A nanobody against bacterial ribosomal protein bL21

An arginine stood out on the target's binding surface, a positive charge on a sheet otherwise rich in glutamates, valines and neutral polar residues. The target was the bacterial large ribosomal subunit protein bL21, and the binder was a 120-residue nanobody. All structures and effects of sequence changes were inferred from computed predictions of the complex, not measured.

Target sequence: MYAVIKTGGKQYVVEPGQVLKVEKLNLPEGSSVEFEALMVRDDNGVKVGEEAKGVKVKATVVRHGKGKKIIVFKYKAKKHYQRKYGHRQHFTELQINEIVS

Starting nanobody: EVQLVESGGGLVKPGGSLRLSCAASGFTFSDYDMAWFRQAPGKEREFVSAILTDGKGFYADSVKGRFTISRDNAKNSLYLQMNSLRAEDTAVYYCAARYDQSESGLYAYWGQGTLVTVSS

Here is the predicted structure of the unmutated complex.
Amino acid sequence: MYAVIKTGGKQYVVEPGQVLKVEKLNLPEGSSVEFEALMVRDDNGVKVGEEAKGVKVKATVVRHGKGKKIIVFKYKAKKHYQRKYGHRQHFTELQINEIVS
Amino acid sequence: EVQLVESGGGLVKPGGSLRLSCAASGFTFSDYDMAWFRQAPGKEREFVSAILTDGKGFYADSVKGRFTISRDNAKNSLYLQMNSLRAEDTAVYYCAARYDQSESGLYAYWGQGTLVTVSS
């Protein structure tokens, strides 16, 4: 069984028991958080849109941190321009507790 | 070979207490985040509690204030003290281990489970 959630402008495939890094949430460690499922897959099939309404993904905030440094390239094809600079993304680590229908 | 062996399950009345144990072998216990999960008949497996390598503990809302997770790295053992048990706590309880530097976010090792039944 798994679901898709959206947080911080990104989508994530999640399953019960998984530990997941997402865009930083302004919540204390140990906090509970719920997400609406965009999609749910189980043994009976896939639910999307209206069929997924009311399905919740419950999670616990484990820790916050900074990711690995990434190199951001800007490319302009007409001028073959590239610019390189470092960036670290702040993340929140979530323990996925359960998917509740 | 990695082994996680749960024990301490049984039949208990509502309001009672049980202490679960998980004996670990075949890996460096102190490098792993440890957790308890449970699965009731006909339901999906759910997270109960975790304890990180630094000793910090976390709990699902349904068990906060009633359950206490602990670990003993010298004995390669994980524990769950369950107080004020309720009928909805009836489940098979699983011990699980995740390497704390893992990128996958998945628990790599699982025990066979121990049954806890809370009934009058």

Residues were numbered sequentially along each chain, not by an antibody scheme. That arginine, target R63, formed a salt bridge with binder D33 in CDR1 and lay near the like charge of binder R98 in CDR3. CDR2 covered target E29, G30 and V62, while CDR3 reached target V19 and Q95. The framework also took part, notably binder F47 against target Q95 and N97. Each mutant was made from, and compared with, the working design, meaning the best sequence so far. All replacements were in the binder.

1. G105->D was logged, and predicted affinity for the target worsened greatly. In CDR3, G105 had made a backbone-to-backbone hydrogen bond with target V19. With aspartate there, the nanobody could not be placed reliably. Either the added side chain or its negative charge might have disturbed this close approach of the two chains.

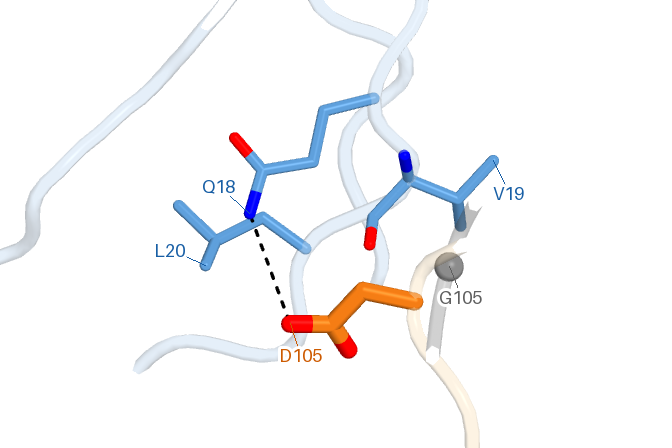
G105->D near target Q18, V19 and L20, with the old side chain in gray, the new one in orange and target residues in blue. In every panel, a dashed line is a polar contact in that particular model; the text follows the consensus of the predictions, so the two can differ.

2. E103->Q left the binder's predicted hold on the target looser. E103, in CDR3, had only grazed target K21 and K68, and the mutant gave no dependable binding geometry. Glutamine keeps roughly the shape of glutamate without its charge, so attraction to those lysines may have mattered despite the slight contact.

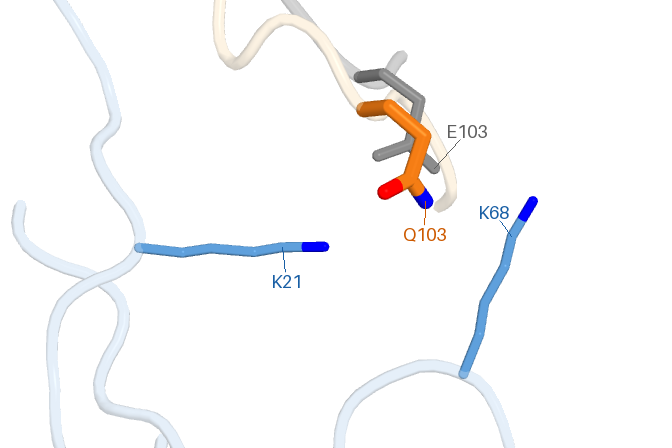
E103->Q, shown with target K21 and K68.

3. The outcome of E103->R was a large loss of predicted binding. A positive side chain replaced the acid beside target K21 and K68, and the complex was again uncertain. Reversing the charge cost more than removing it, which supported an electrostatic role for E103.

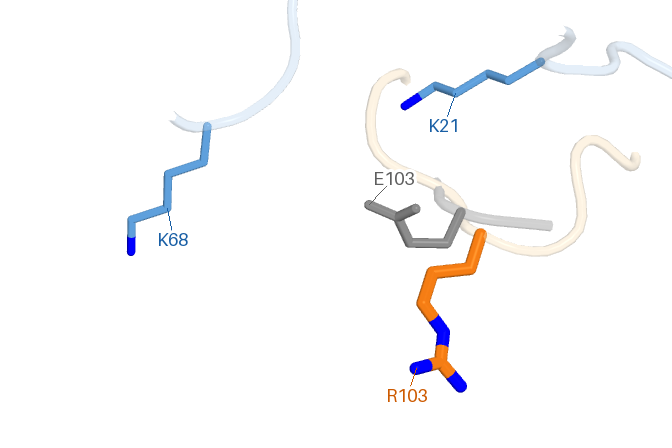
E103->R beside target lysines K21 and K68.

4. G105->N was logged, and predicted affinity was about maintained. N105 preserved the backbone hydrogen bond with target V19 and also rested against target Q18 and V19. A side chain evidently could fit here, suggesting that charge had been the trouble with the similarly sized aspartate. The extra contact brought no clear benefit, and glycine stayed.

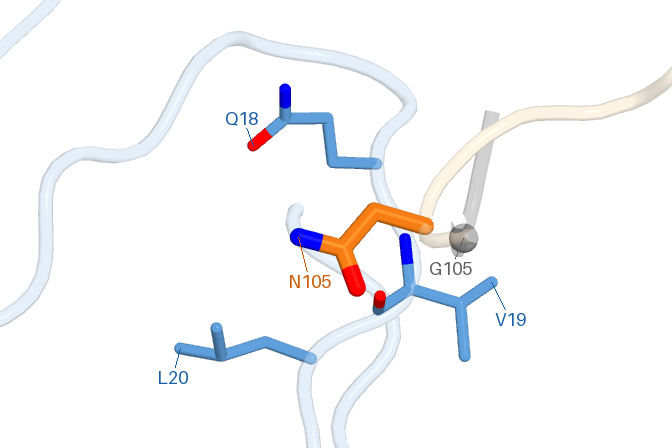
G105->N, shown with target Q18, V19 and L20.

5. Y107->N left the modelled hold much looser. The CDR3 tyrosine had formed a hydrogen bond with target Q95, whereas the mutant had no trustworthy placement. Asparagine can also make hydrogen bonds, but it probably lacked the reach, or the support that an aromatic ring can give a loop.

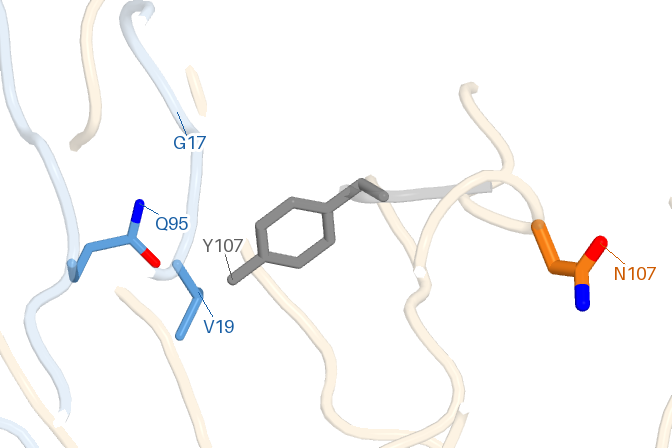
Y107->N laid onto the earlier design's pose, with target G17, V19 and Q95.

6. The outcome of L106->S was no real change in predicted binding. L106 in CDR3 had merely brushed target Q18, and serine made no consistent contact. Such a marginal side chain apparently had little to lose by becoming small and polar. The working design kept leucine.

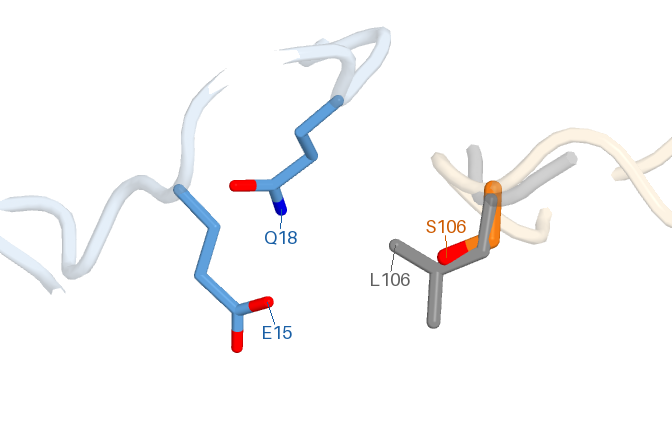
L106->S near target E15 and Q18.

7. R98->Y and G105->M were logged together, and predicted affinity worsened greatly. Both CDR3 positions had met target V19, R98 through packing and G105 through its backbone. No reliable complex emerged to show what the bulky, uncharged replacements did, and this mutant alone could not assign the loss to either.

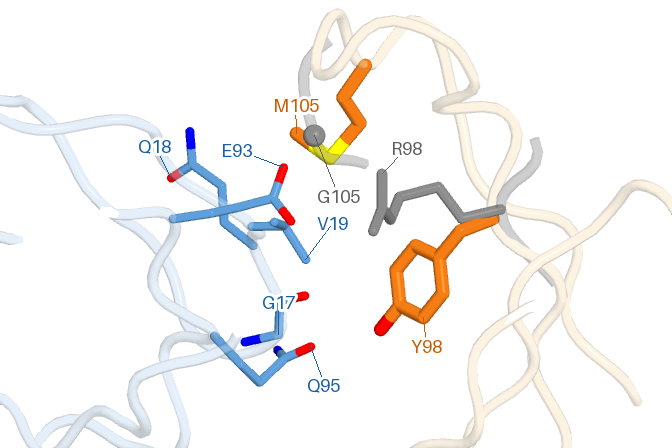
R98->Y and G105->M overlaid on the earlier pose, with target G17, Q18, V19, E93 and Q95.

8. K56->R with G57->T left the predicted hold looser. In CDR2, K56 had formed a salt bridge with target E29, while G57 had no lasting contact. The mutant's position on the target was uncertain. Arginine kept the charge but changed its geometry, and threonine may have restricted a backbone that glycine left free. The two effects were not separated.

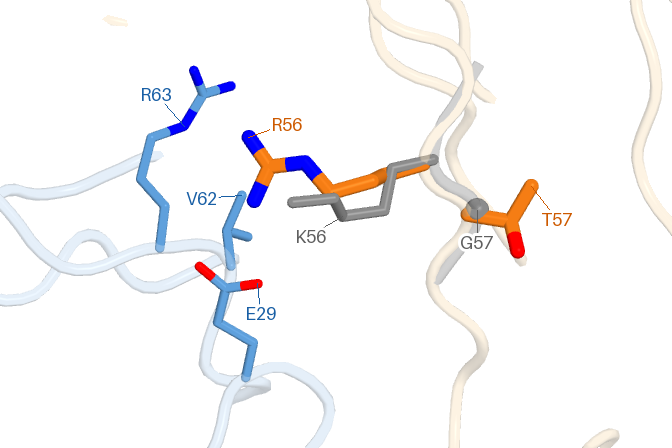
K56->R and G57->T overlaid on the earlier pose, with target E29, V62 and R63.

9. The outcome of L52->Y was a loss of predicted binding. L52 in CDR2 had lain against target V62, a natural pairing of aliphatic side chains. The mutant could not be positioned with confidence, perhaps because the larger, rigid ring and its hydroxyl fitted this small nonpolar patch poorly.

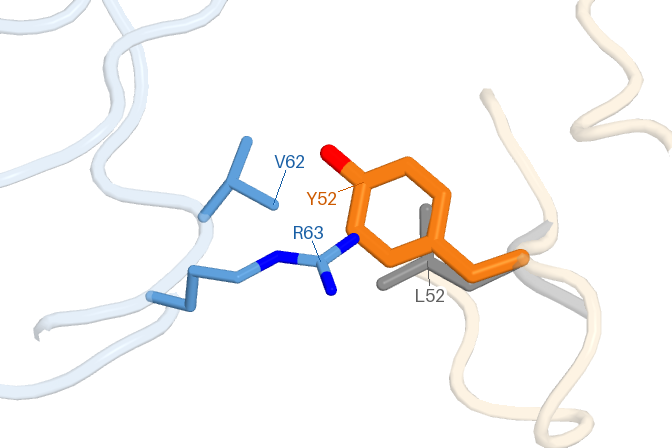
L52->Y laid onto the earlier pose, beside target V62 and R63.

10. R98->W was logged, and predicted affinity worsened greatly. R98 had leaned on target V19 while sitting near the positive charge of target R63. Tryptophan removed that possible repulsion, yet gave no convincing complex. Either the ring was hard to accommodate or arginine supplied something that outweighed the repulsion. The starting sequence remained the working design.

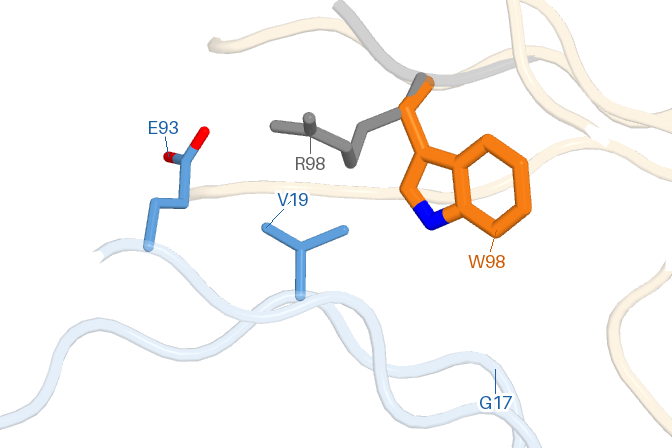
R98->W overlaid on the earlier pose, with target G17, V19 and E93.

11. F58->I left the predicted hold tighter. The CDR2 phenylalanine had covered target E29, G30 and V62. Isoleucine kept the contacts with G30 and V62 and touched target T60 instead of E29, while binder K56 now settled against E29. The smaller, branched side chain may have suited the threonine and valine of the strand while leaving the glutamate to the lysine. This mutant became the working design.

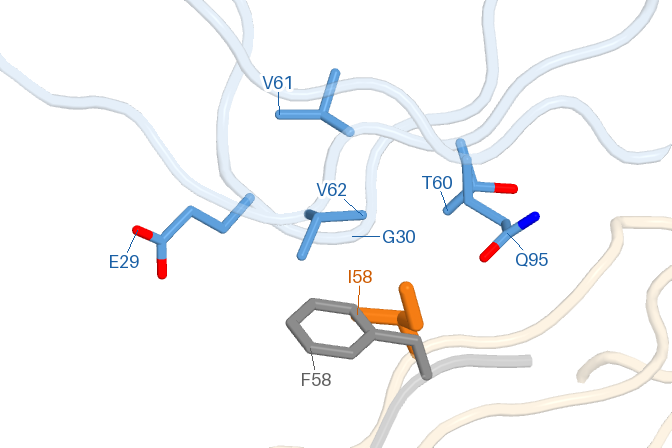
F58->I among target E29, G30, T60, V62 and Q95.

12. The outcome of R98->Y was a large loss of predicted binding. In the new working design, R98 still lay against target V19 and near target R63, but also formed a salt bridge with target E93. Tyrosine could not supply that bridge, and the mutant had no dependable placement. This suggested that R98->Y could have sufficed for the loss in mutant 7, leaving the effect of G105->M unknown.

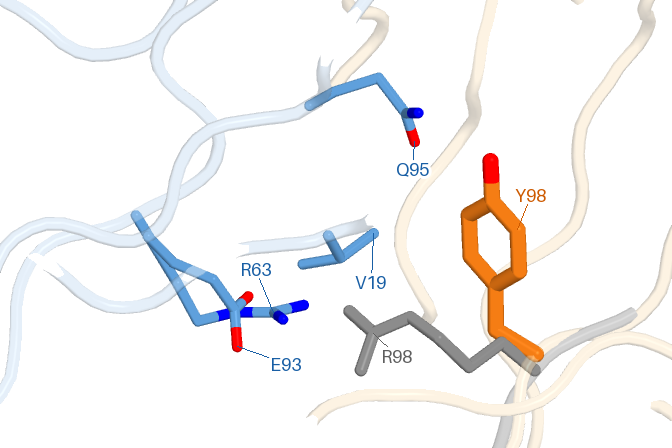
R98->Y laid onto the earlier pose, with target V19, R63, E93 and Q95.

13. R98->L was logged, and predicted affinity worsened greatly. Leucine was a chemically reasonable partner for target V19, but no reliable complex resulted. Since a modest aliphatic residue fared badly just as the aromatics had, bulk alone seemed a poor explanation. The likelier common cause was the loss of a positive charge near target E93.

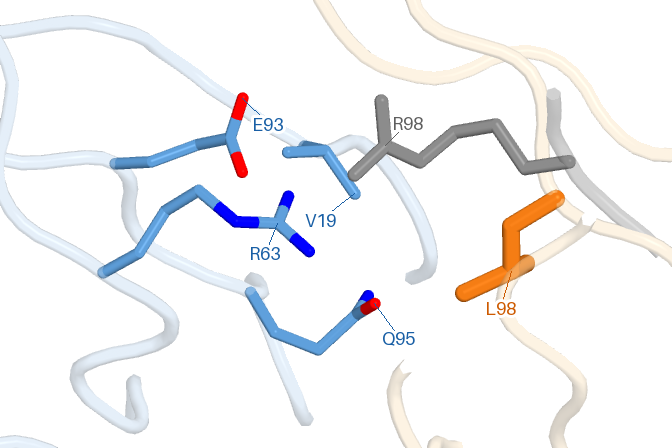
R98->L overlaid on the earlier pose, with target V19, R63, E93 and Q95.

14. K56->N left the predicted hold about as it was. Lysine had both rested against target E29 and formed a salt bridge with it, and asparagine made a hydrogen bond to the same residue instead. A neutral polar partner thus seemed sufficient for this loop glutamate. The working design retained lysine.

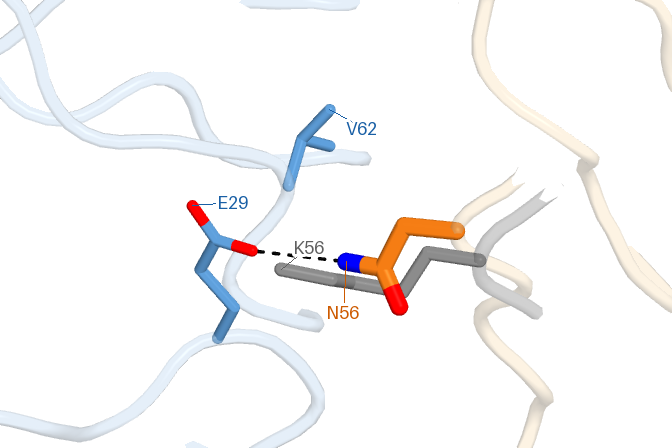
K56->N near target E29 and V62.

15. The outcome of D33->R was a large gain in predicted binding. The CDR1 residue gave up its salt bridge with target R63 and formed one with target E93, despite now carrying a like charge near R63. Binder R98 lost both its own bridge to E93 and its closeness to R63. Elsewhere, binder D61 gained packing against target S32, and binder L106 against target E15 and Q18, while binder E103 lost a salt bridge it had by then made with target K21. Position 33 may have been the better place from which to reach E93, although the wider adjustments could also have contributed. The replacement was carried forward.

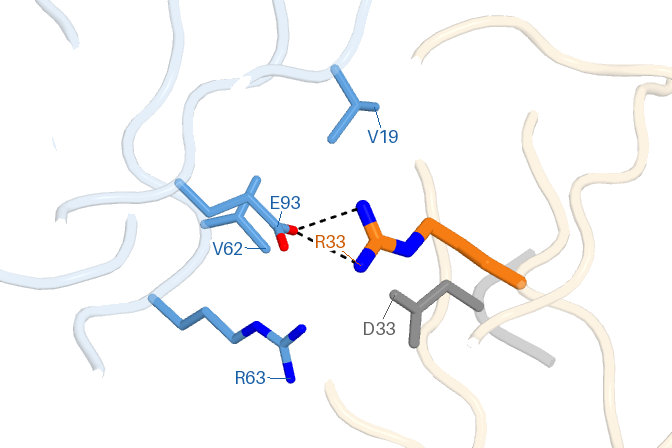
D33->R, shown with target V19, V62, R63 and E93.

16. R98->L and A108->D were logged together, and predicted affinity improved. L98 lay against target V19 as arginine had, and position 108 in CDR3 had no persistent target contact before or after. Binder I58 gained contact with target Q95, while the packing of binder D61 on target S32 and of binder L106 on target E15 disappeared. R98->L had been very costly in mutant 13, but R33 now paired with target E93, plausibly freeing position 98 to be nonpolar. A108->D was never tried alone, so neither replacement could take the credit. Both entered the working design.

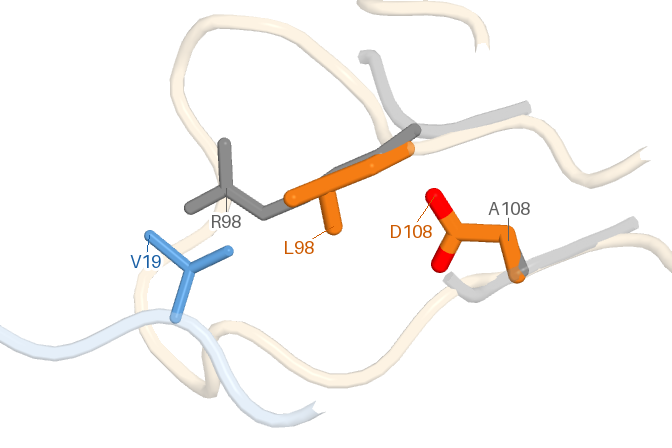
R98->L and A108->D, shown with target V19.

17. R33->H left the predicted hold much looser. R33 had bridged to target E93 from beside target R63, and with histidine the complex became uncertain. Histidine is shorter and mostly uncharged at neutral pH, and with leucine at 98, E93 probably had no positive partner left. Arginine was kept.

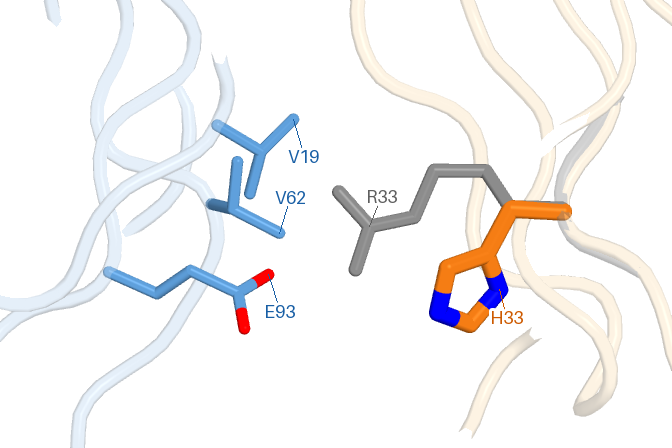
R33->H laid onto the earlier pose, with target V19, V62 and E93.

The best design overall was mutant 16, which carried D33->R, F58->I, R98->L and A108->D. Its predicted binding was far better than that of the starting nanobody, and its interface was modelled with confidence.

Final nanobody: EVQLVESGGGLVKPGGSLRLSCAASGFTFSDYRMAWFRQAPGKEREFVSAILTDGKGIYADSVKGRFTISRDNAKNSLYLQMNSLRAEDTAVYYCAALYDQSESGLYDYWGQGTLVTVSS

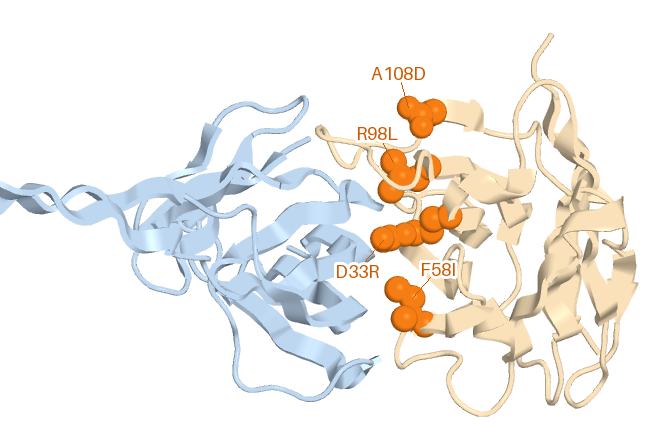
The whole final complex, with the target in pale blue, the binder in pale orange and the side chains that differ from the start as orange spheres.

Above all, the predictions favored a long, positive binder side chain within reach of target E93, even at the price of approaching target R63. Arginine at binder position 33 served best. Leucine at 98 suited target V19 when R33 and D108 accompanied it, whereas every removal of R98 without them was costly. Around target V62, the predictions preferred aliphatic residues to aromatic ones, namely leucine at binder position 52 and isoleucine at 58. Either lysine or asparagine at 56 served target E29.

In CDR3, the predictions favored glutamate at 103, tyrosine at 107 for target Q95, and glycine or asparagine at 105 for the backbone bond to target V19. Position 106 tolerated serine while its contact was marginal. The final model also used framework residues that were never varied, including binder F37 against target G17, F47 against target Q95 and N97, and D61 and K64 hydrogen-bonded to target S32 and G30, respectively. The choices to avoid, by these predictions, were aspartate at 105, a neutral or positive residue at 103, a short side chain at 107, tyrosine at 52 and, most consistently, any replacement that left target E93 without a positive partner.